Student: How does a binder grip a site that combines open strand backbone, aromatic side chains and scattered negative charges? The target is the HicB-like antitoxin of a bacterial toxin-antitoxin system from Sphingomonadaceae, and the binder is a nanobody.

Target sequence: MFYFAVVHKDEDSAFGISFPDVPGCFSAADEEGDIIANAIEALSLYFEDEEMVPASPIGAIQKSAAEDLKQGAFLVQIPYLQRTGRTGRYNVSLDTGVVKMIDSAARTRKMTRSAFLEDAALKEIGVG

Starting nanobody: QVQLVETGGGLVQPGGSLRLSCTASGFTSRGYFDNWVRQAPGKGLEWLSGIWSRGSYAYYADSVKGRFTISRDNAKNTLYLQMNSLQPDDTAVYFCARADGAAAALRFDYWGQGTQVTVSS

In silico complex, binder last:
Amino acid sequence: MFYFAVVHKDEDSAFGISFPDVPGCFSAADEEGDIIANAIEALSLYFEDEEMVPASPIGAIQKSAAEDLKQGAFLVQIPYLQRTGRTGRYNVSLDTGVVKMIDSAARTRKMTRSAFLEDAALKEIGVG
Amino acid sequence: QVQLVETGGGLVQPGGSLRLSCTASGFTSRGYFDNWVRQAPGKGLEWLSGIWSRGSYAYYADSVKGRFTISRDNAKNTLYLQMNSLQPDDTAVYFCARADGAAAALRFDYWGQGTQVTVSS
């Protein structure tokens, strides 16, 4: 799912990151390239002890953030995946040669096959 | 490591104003969020406001927006809360709290002892 973040930037300051749907959760980034990762981390920490809230559509966010947007803030759509912390067993069919390459790469990084596959999938999805 | 000390609490009449200060000592090499949190008698903690150590943007709970203003002076390592239009429901112990790193999610690494604010006739 996605939450909209309102991002502020002064010329000489870090980016400020807030969430209209999640008051009390906010983040910051020194570099533009860190905005999404830091926003995801903040949401993950907030929802560790709080129930997730519904995400508002962009029209509602534009209304609630209208003054911020007028002053030069911008919106960023933040992908959020709540990890359950539970491991399940799943059956997959993969080319045997590819599995050998996966296992070799995982061994080099001191990872299990499952850990490697999950890490690679999260990176491809854009949340890891 | 980091120590936070609040000052400026006291007794004030309804409609009055009060300015809280929080002086930090110690060293933090990373960025951080400084926050004000209060606890009314018999109630849980309520986050009020937060500010990033390297920015001027501030965030507020709806219950205090428009009445309270957070600010900081990095040269003095001091956090402020200007409270206006105070009402009896604002009576609480007020804490400053610091979250190390780039996430402020109601989880704070350092807390002050708190300062009492009482709004009464």
């Amino acid at each position: 799912m996605f939450y909209f973040a309102v991002v502020h930037k002064d010329e000489d300051s870090a980016f400020g990151i807030s969430f209209p749907d999640v008051p009390g959760c906010f983040s910051a980034a020194d570099e533009e390239g860190d905005i999404i990762a830091n926003a995801i981390e903040a949401l993950s920490l907030y929802f560790e002890d709080e129930e997730m809230v519904p995400a508002s559509p962009i029209g509602a966010i534009q209304k609630s953030a209208a003054e911020d947007l007028k002053q030069g803030a911008f919106l960023v759509q933040i992908p959020y995946l709540q990890r359950t912390g539970r491991t399940g067993r799943y059956n997959v069919s993969l080319d045997t040669g590819v599995v050998k390459m996966i296992d070799s790469a995982a061994r080099t990084r001191k990872m299990t096959r499952s850990a490697f596959l999950e890490d690679a999938a999260l990176k491809e999805i854009g949340v890891g | 490591q980091v120590q936070l000390v609040e000052t400026g609490g006291g007794l004030v009449q309804p409609g009055g104003s009060l300015r809280l200060s929080c002086t930090a000592s110690g060293f933090t090499s990373r960025g951080y969020f400084d926050n004000w949190v209060r606890q009314a008698p018999g109630k849980g903690l309520e986050w009020l406001s937060g500010i990033w150590s390297r920015g001027s943007y501030a965030y507020y709970a709806d219950s205090v927006k428009g009445r309270f203003t957070i600010s900081r002076d990095n040269a003095k390592n001091t956090l402020y809360l200007q409270m206006n239009s105070l009402q009896p429901d604002d009576t609480a112990v007020y804490f400053c709290a610091r979250a190390d790193g780039a996430a402020a999610a109601l989880r704070f690494d350092y807390w002050g002892q708190g300062t009492q604010v009482t709004v009464s006739s």

Tutor: All structures and outcomes here are computed, with no experimental measurement behind them. Numbering is sequential along each chain, not by an antibody scheme. Initially, the binder's Phe33 in CDR1, Trp47 in the framework and Tyr59 in CDR2 gather around target Phe26, while CDR3 meets that strand and a helix.

Student: What does the mutant Phe33Asn/Ser56Trp/Ala102Leu do?

Tutor: It comes out behind the start in the prediction. Originally, binder Phe33 rests against target Phe26, Ser56 grazes target Asp10, and the Ala102 backbone hydrogen-bonds to target Ser27. Losing aromatic packing may hurt, but the mutant cannot be placed reliably, and no swap is isolated.

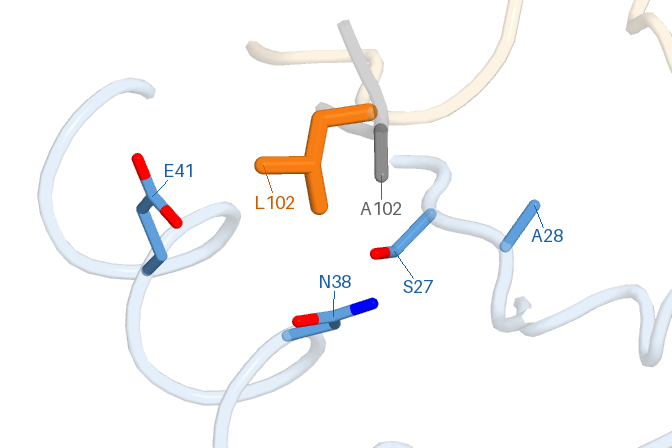
Ala102Leu beside target Ser27, Ala28, Asn38 and Glu41, with the old side chain gray, the new one orange and target residues blue. Only one of the repeated predictions is pictured each time, with dashes for its possible hydrogen bonds; the text goes by what most predictions agree on, which may be fewer bonds.

Student: And Phe33Met/Ala104Trp/Arg107His?

Tutor: This is computed to be unfavorable, with its placement uncertain. Besides removing the Phe33 ring, it adds bulk where CDR3 pairs with the backbone of target Phe26, and replaces an arginine salt-bridged to target Glu48 and Asp49.

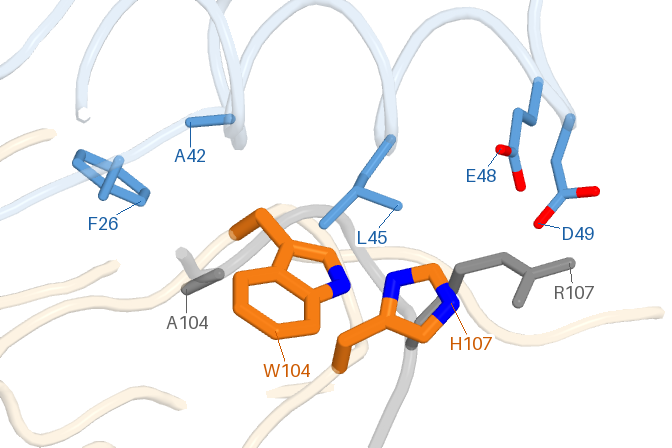
Ala104Trp/Arg107His with target Phe26, Leu45, Glu48 and Asp49.

Student: What about Arg107Tyr alone?

Tutor: It also falls behind in the prediction. No dependable geometry emerges, but neutral tyrosine cannot form those salt bridges, suggesting that positive charge matters beside this acidic patch.

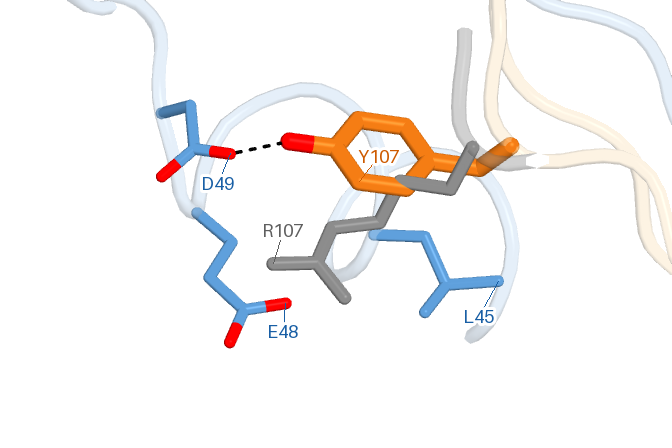
Arg107Tyr with target Leu45, Glu48 and Asp49.

Student: How does Ala105Lys fare?

Tutor: It comes out about level, so the start remains the running best. This CDR3 alanine lies against target Leu45 and Tyr46. Lysine keeps the tyrosine contact, adding a salt bridge to target Glu50 and a backbone hydrogen bond to target Gly24. Losing the leucine contact perhaps offsets those gains.

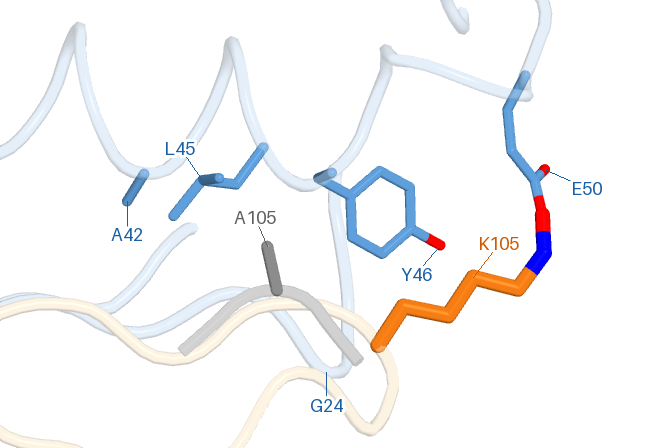
Ala105Lys with target Gly24, Leu45, Tyr46 and Glu50.

Student: What happens with Trp52Lys?

Tutor: The prediction puts it far behind, without a trustworthy pose. In CDR2, the tryptophan covers target Ala14 and Ala28. A flexible, charged chain is probably a poor cover for these small nonpolar residues.

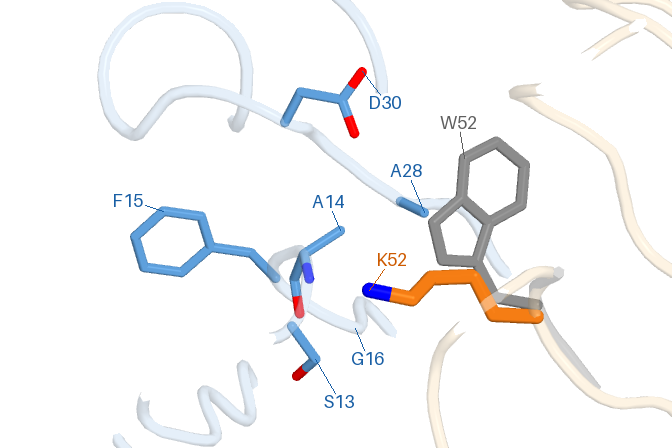
Trp52Lys overlaid on the earlier pose, with target Ala14, Gly16 and Ala28.

Student: And Ser56Thr/Ala105Gly/Leu106Gly?

Tutor: Together they are computed to be unfavorable. The swap near target Asp10 is conservative, but both glycines remove side chains that touch target Tyr46. They may also loosen CDR3, though the mutant's contacts are too uncertain to tell.

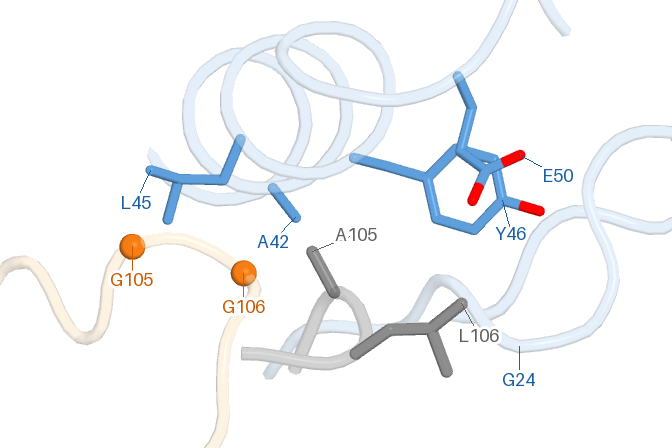
Ala105Gly/Leu106Gly overlaid on the earlier pose, with target Gly24, Leu45 and Tyr46.

Student: What does Gly55Val do?

Tutor: It comes out ahead in the prediction and becomes the running best. This CDR2 glycine has no consistent partner, whereas valine nestles against target Ala14, Phe15 and Gly16. The binder shifts: its Trp52 gains packing with target Phe26 and a hydrogen bond to the target's Ser27 backbone, and its Ser56 backbone bonds to target Ser13. Valine plausibly fills unused space and helps seat the loop.

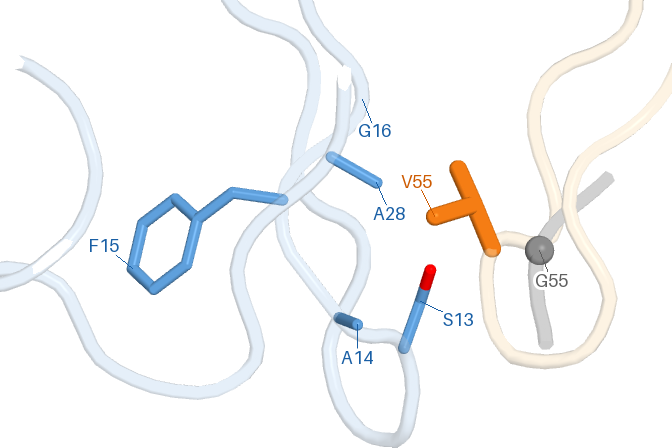
Gly55Val with target Ala14, Phe15 and Gly16.

Student: What about Ser53Asn/Ser56Thr/Leu106Gly on that background?

Tutor: This is computed to be favorable, and all three swaps carry forward. Binder Thr56 keeps serine's hydrogen bonds to target Asp10 and Ser13 and adds packing against the latter, presumably through its methyl group. Binder position 53 makes no lasting contact either way. Leu106 has none on this background, and the glycine only brushes target Gly24.

CDR3 also slips by a residue, with Ala104 replacing Ala103 as backbone partner of target Phe26, and Ala103 replacing Ala102 against target Ala42. No swap earns sole credit. Two also appear in an earlier losing mutant, so context seems to matter.

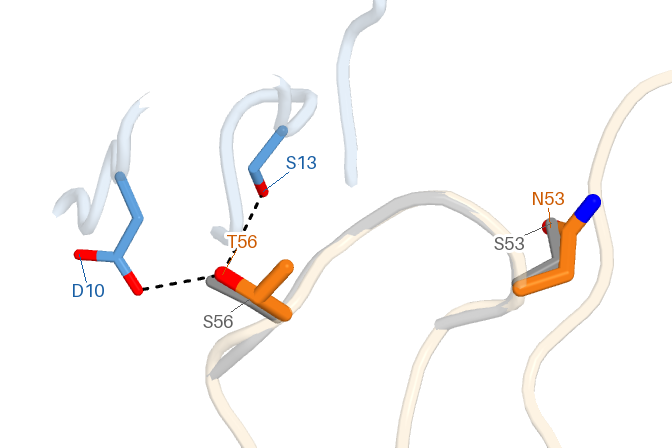
Ser53Asn/Ser56Thr with target Asp10 and Ser13.

Student: How does Arg54Ile/Tyr57Asn/Gly106Asn fare?

Tutor: It lands far behind in the prediction, with no reliable placement. In the running best, binder Arg54 pairs with the backbone of target Ala14 and salt-bridges target Asp30, while Tyr57 touches target His8 and hydrogen-bonds to target Asp68. Disturbing these may hurt, but that cannot be separated from replacing the CDR3 glycine.

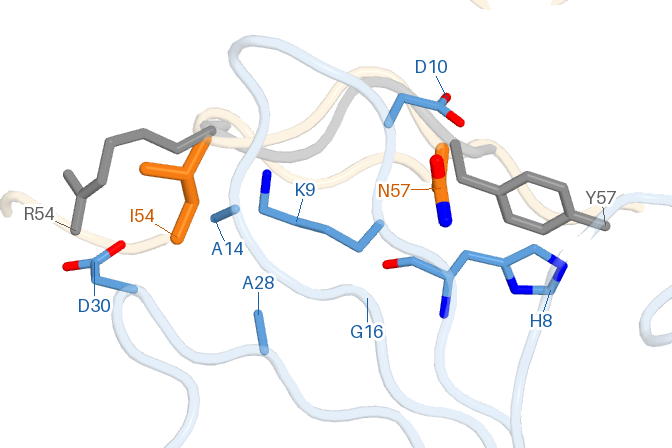
Arg54Ile/Tyr57Asn overlaid on the earlier pose, with target His8, Ala14 and Asp30.

Student: And Ala104Arg?

Tutor: That swap is computed to be unfavorable. The arginine salt-bridges target Asp49 and meets target Leu45 and Tyr46 through packing and hydrogen bonds. However, CDR3 slides: Ala103 takes over pairing with target Phe26, Ala102 loses its bond to target Ser27, and Ala105 leaves target Tyr46. The rearrangement may cost more than the new contacts return.

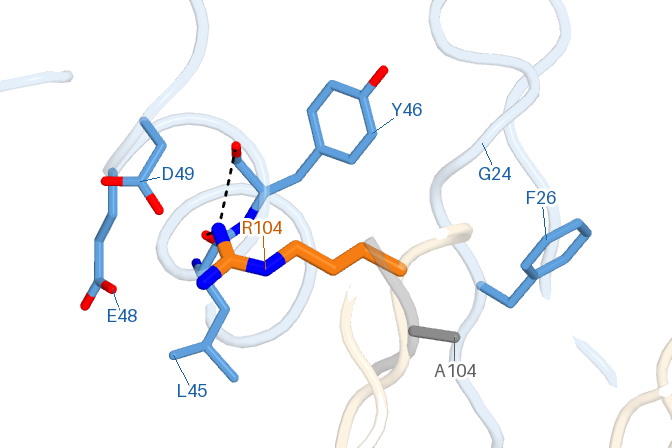
Ala104Arg with target Phe26, Leu45, Tyr46 and Asp49.

Student: What happens with Val55Phe/Tyr57Lys/Arg107Tyr?

Tutor: It is computed to be strongly unfavorable, and its pose is unresolved. It enlarges the side chain against target Ala14 through Gly16, removes the ring beside target His8, and gives up the salt bridge to target Asp49. Any of these could contribute.

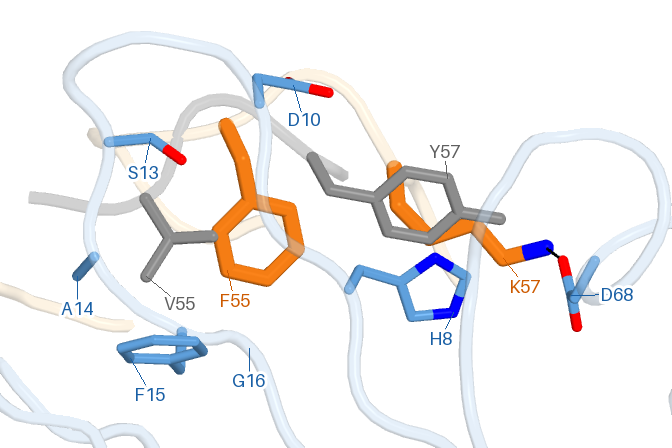
Val55Phe/Tyr57Lys with target His8, Ala14, Phe15, Gly16 and Asp68.

Student: And Val55Leu/Ala105Ser/Gly106Pro?

Tutor: This mutant comes out far behind too. The pose moves, and leucine merely skims the surface where valine sits snugly. Binder Ser105 meets target Gly24 instead of the helix, Pro106 finds no steady partner, and Thr56 and Tyr59 lose backbone-mediated bonds to target Ser13 and Ile17, respectively. Shape may matter at binder position 55, though proline could also distort CDR3.

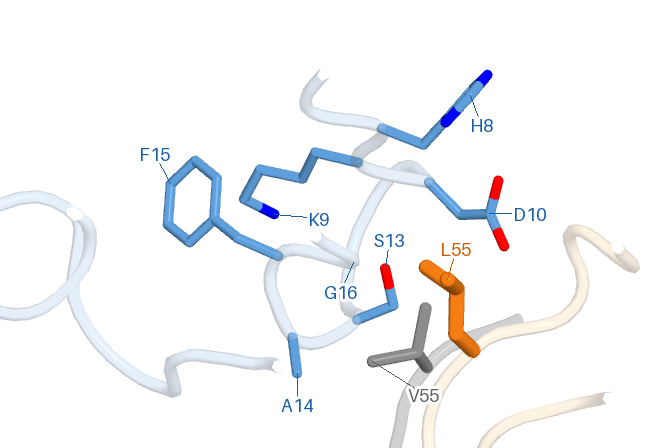
Val55Leu with target His8, Asp10, Ser13, Ala14 and Gly16.

Student: What does Trp52Val do?

Tutor: It drops far behind in the prediction, leaving no credible pose. The tryptophan spans target Phe26, Ser27 and Ala28 and hydrogen-bonds to that strand. Valine has neither the reach nor a side-chain donor. Since lysine also loses, the broad indole ring itself seems important.

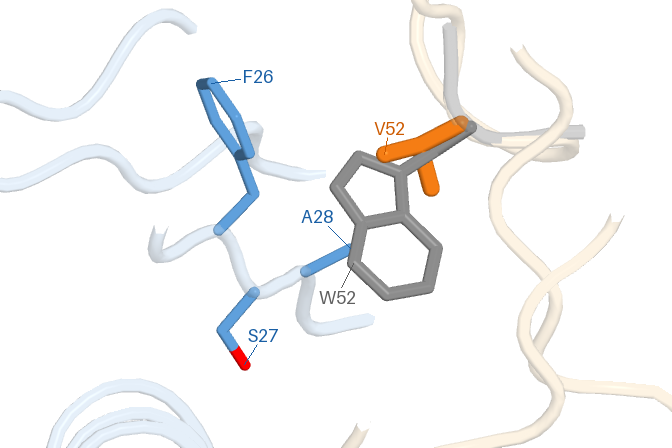
Trp52Val overlaid on the earlier pose, with target Phe26, Ser27 and Ala28.

Student: What about Phe33Asp?

Tutor: It is computed to be highly unfavorable. Its contacts cannot be assigned, but trading a ring against target Phe26 for a carboxylate likely sacrifices packing and puts charge in a nonpolar cluster.

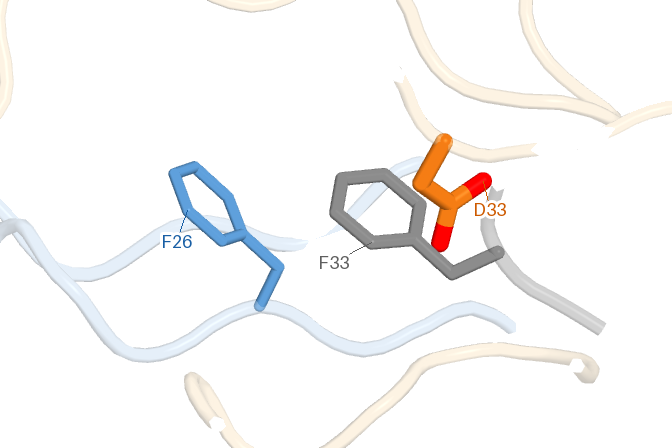
Phe33Asp with target Phe26.

Student: How does Gly31Lys/Arg54Asp/Tyr57His fare?

Tutor: The prediction puts it ahead, making it the running best. In CDR1, Lys31 salt-bridges target Asp30, where glycine has no stable contact. Binder Asp54 gives up arginine's bridge to that residue but keeps the backbone pairing with target Ala14. Binder His57 loses tyrosine's bond to target Asp68, yet both touches and hydrogen-bonds to target His8. The new aspartate sits near the like charge of target Asp30, so the trio may gain despite that swap.

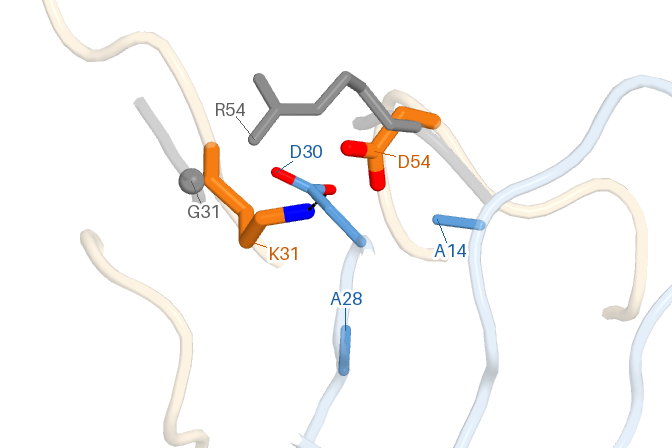
Gly31Lys/Arg54Asp with target Ala14, Ala28 and Asp30.

Student: And Phe33Ile/Thr56Glu/Tyr59Asn?

Tutor: It comes out far behind in the prediction. Binder Ile33 and Asn59 still reach target Phe26, but tyrosine's contacts with target Ile17 and Ser18 vanish, and Glu56 loses threonine's hold on target Ser13. The binder's Trp52 packing shifts off target Ser27 and Ala28, and its Asp54 unpairs from target Ala14, suggesting that CDR2 is broadly unsettled.

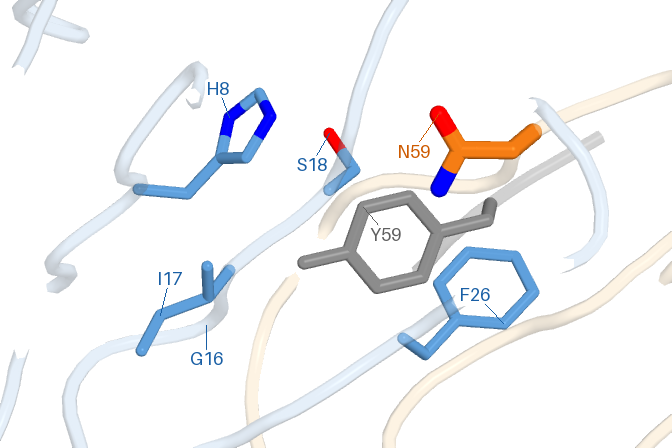
Tyr59Asn with target Ile17, Ser18 and Phe26.

Student: Which design is best overall?

Tutor: The one carrying Gly31Lys/Ser53Asn/Arg54Asp/Gly55Val/Ser56Thr/Tyr57His/Leu106Gly. It comes out far ahead of the start, with a confidently predicted interface.

Final sequence: QVQLVETGGGLVQPGGSLRLSCTASGFTSRKYFDNWVRQAPGKGLEWLSGIWNDVTHAYYADSVKGRFTISRDNAKNTLYLQMNSLQPDDTAVYFCARADGAAAAGRFDYWGQGTQVTVSS

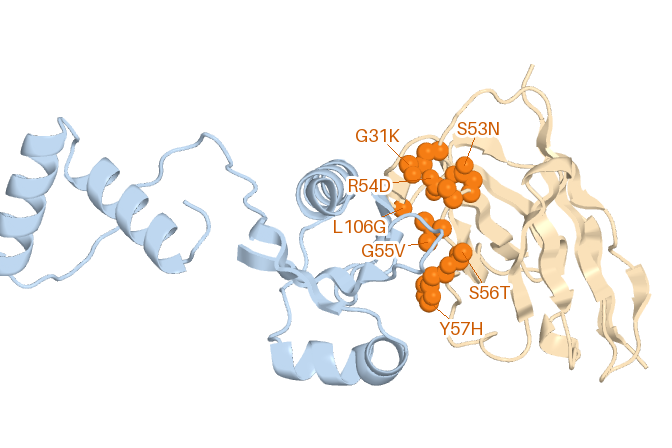
The final complex, with the target pale blue, the binder pale orange and side chains that differ from the start as orange spheres.

Student: So what does this target want from a binder?

Tutor: The predictions favor an aromatic cluster of binder Phe33, Trp47, Trp52 and Tyr59 around target Phe26, with single swaps supporting the phenylalanine and Trp52. In CDR2, they favor compact, nonpolar Val55 and, on evidence from combined swaps, a small hydroxyl side chain at 56 and a ring at 57. Small residues at binder positions 102 to 106 suit backbone pairing with the target strand and packing against the helix. Positive charge suits target Asp49, through binder Arg107, and probably target Asp30, through binder Lys31.

They argue against putting charge into the aromatic cluster, shrinking Trp52, neutralizing Arg107, or placing a long side chain at 104, even one that makes new contacts of its own.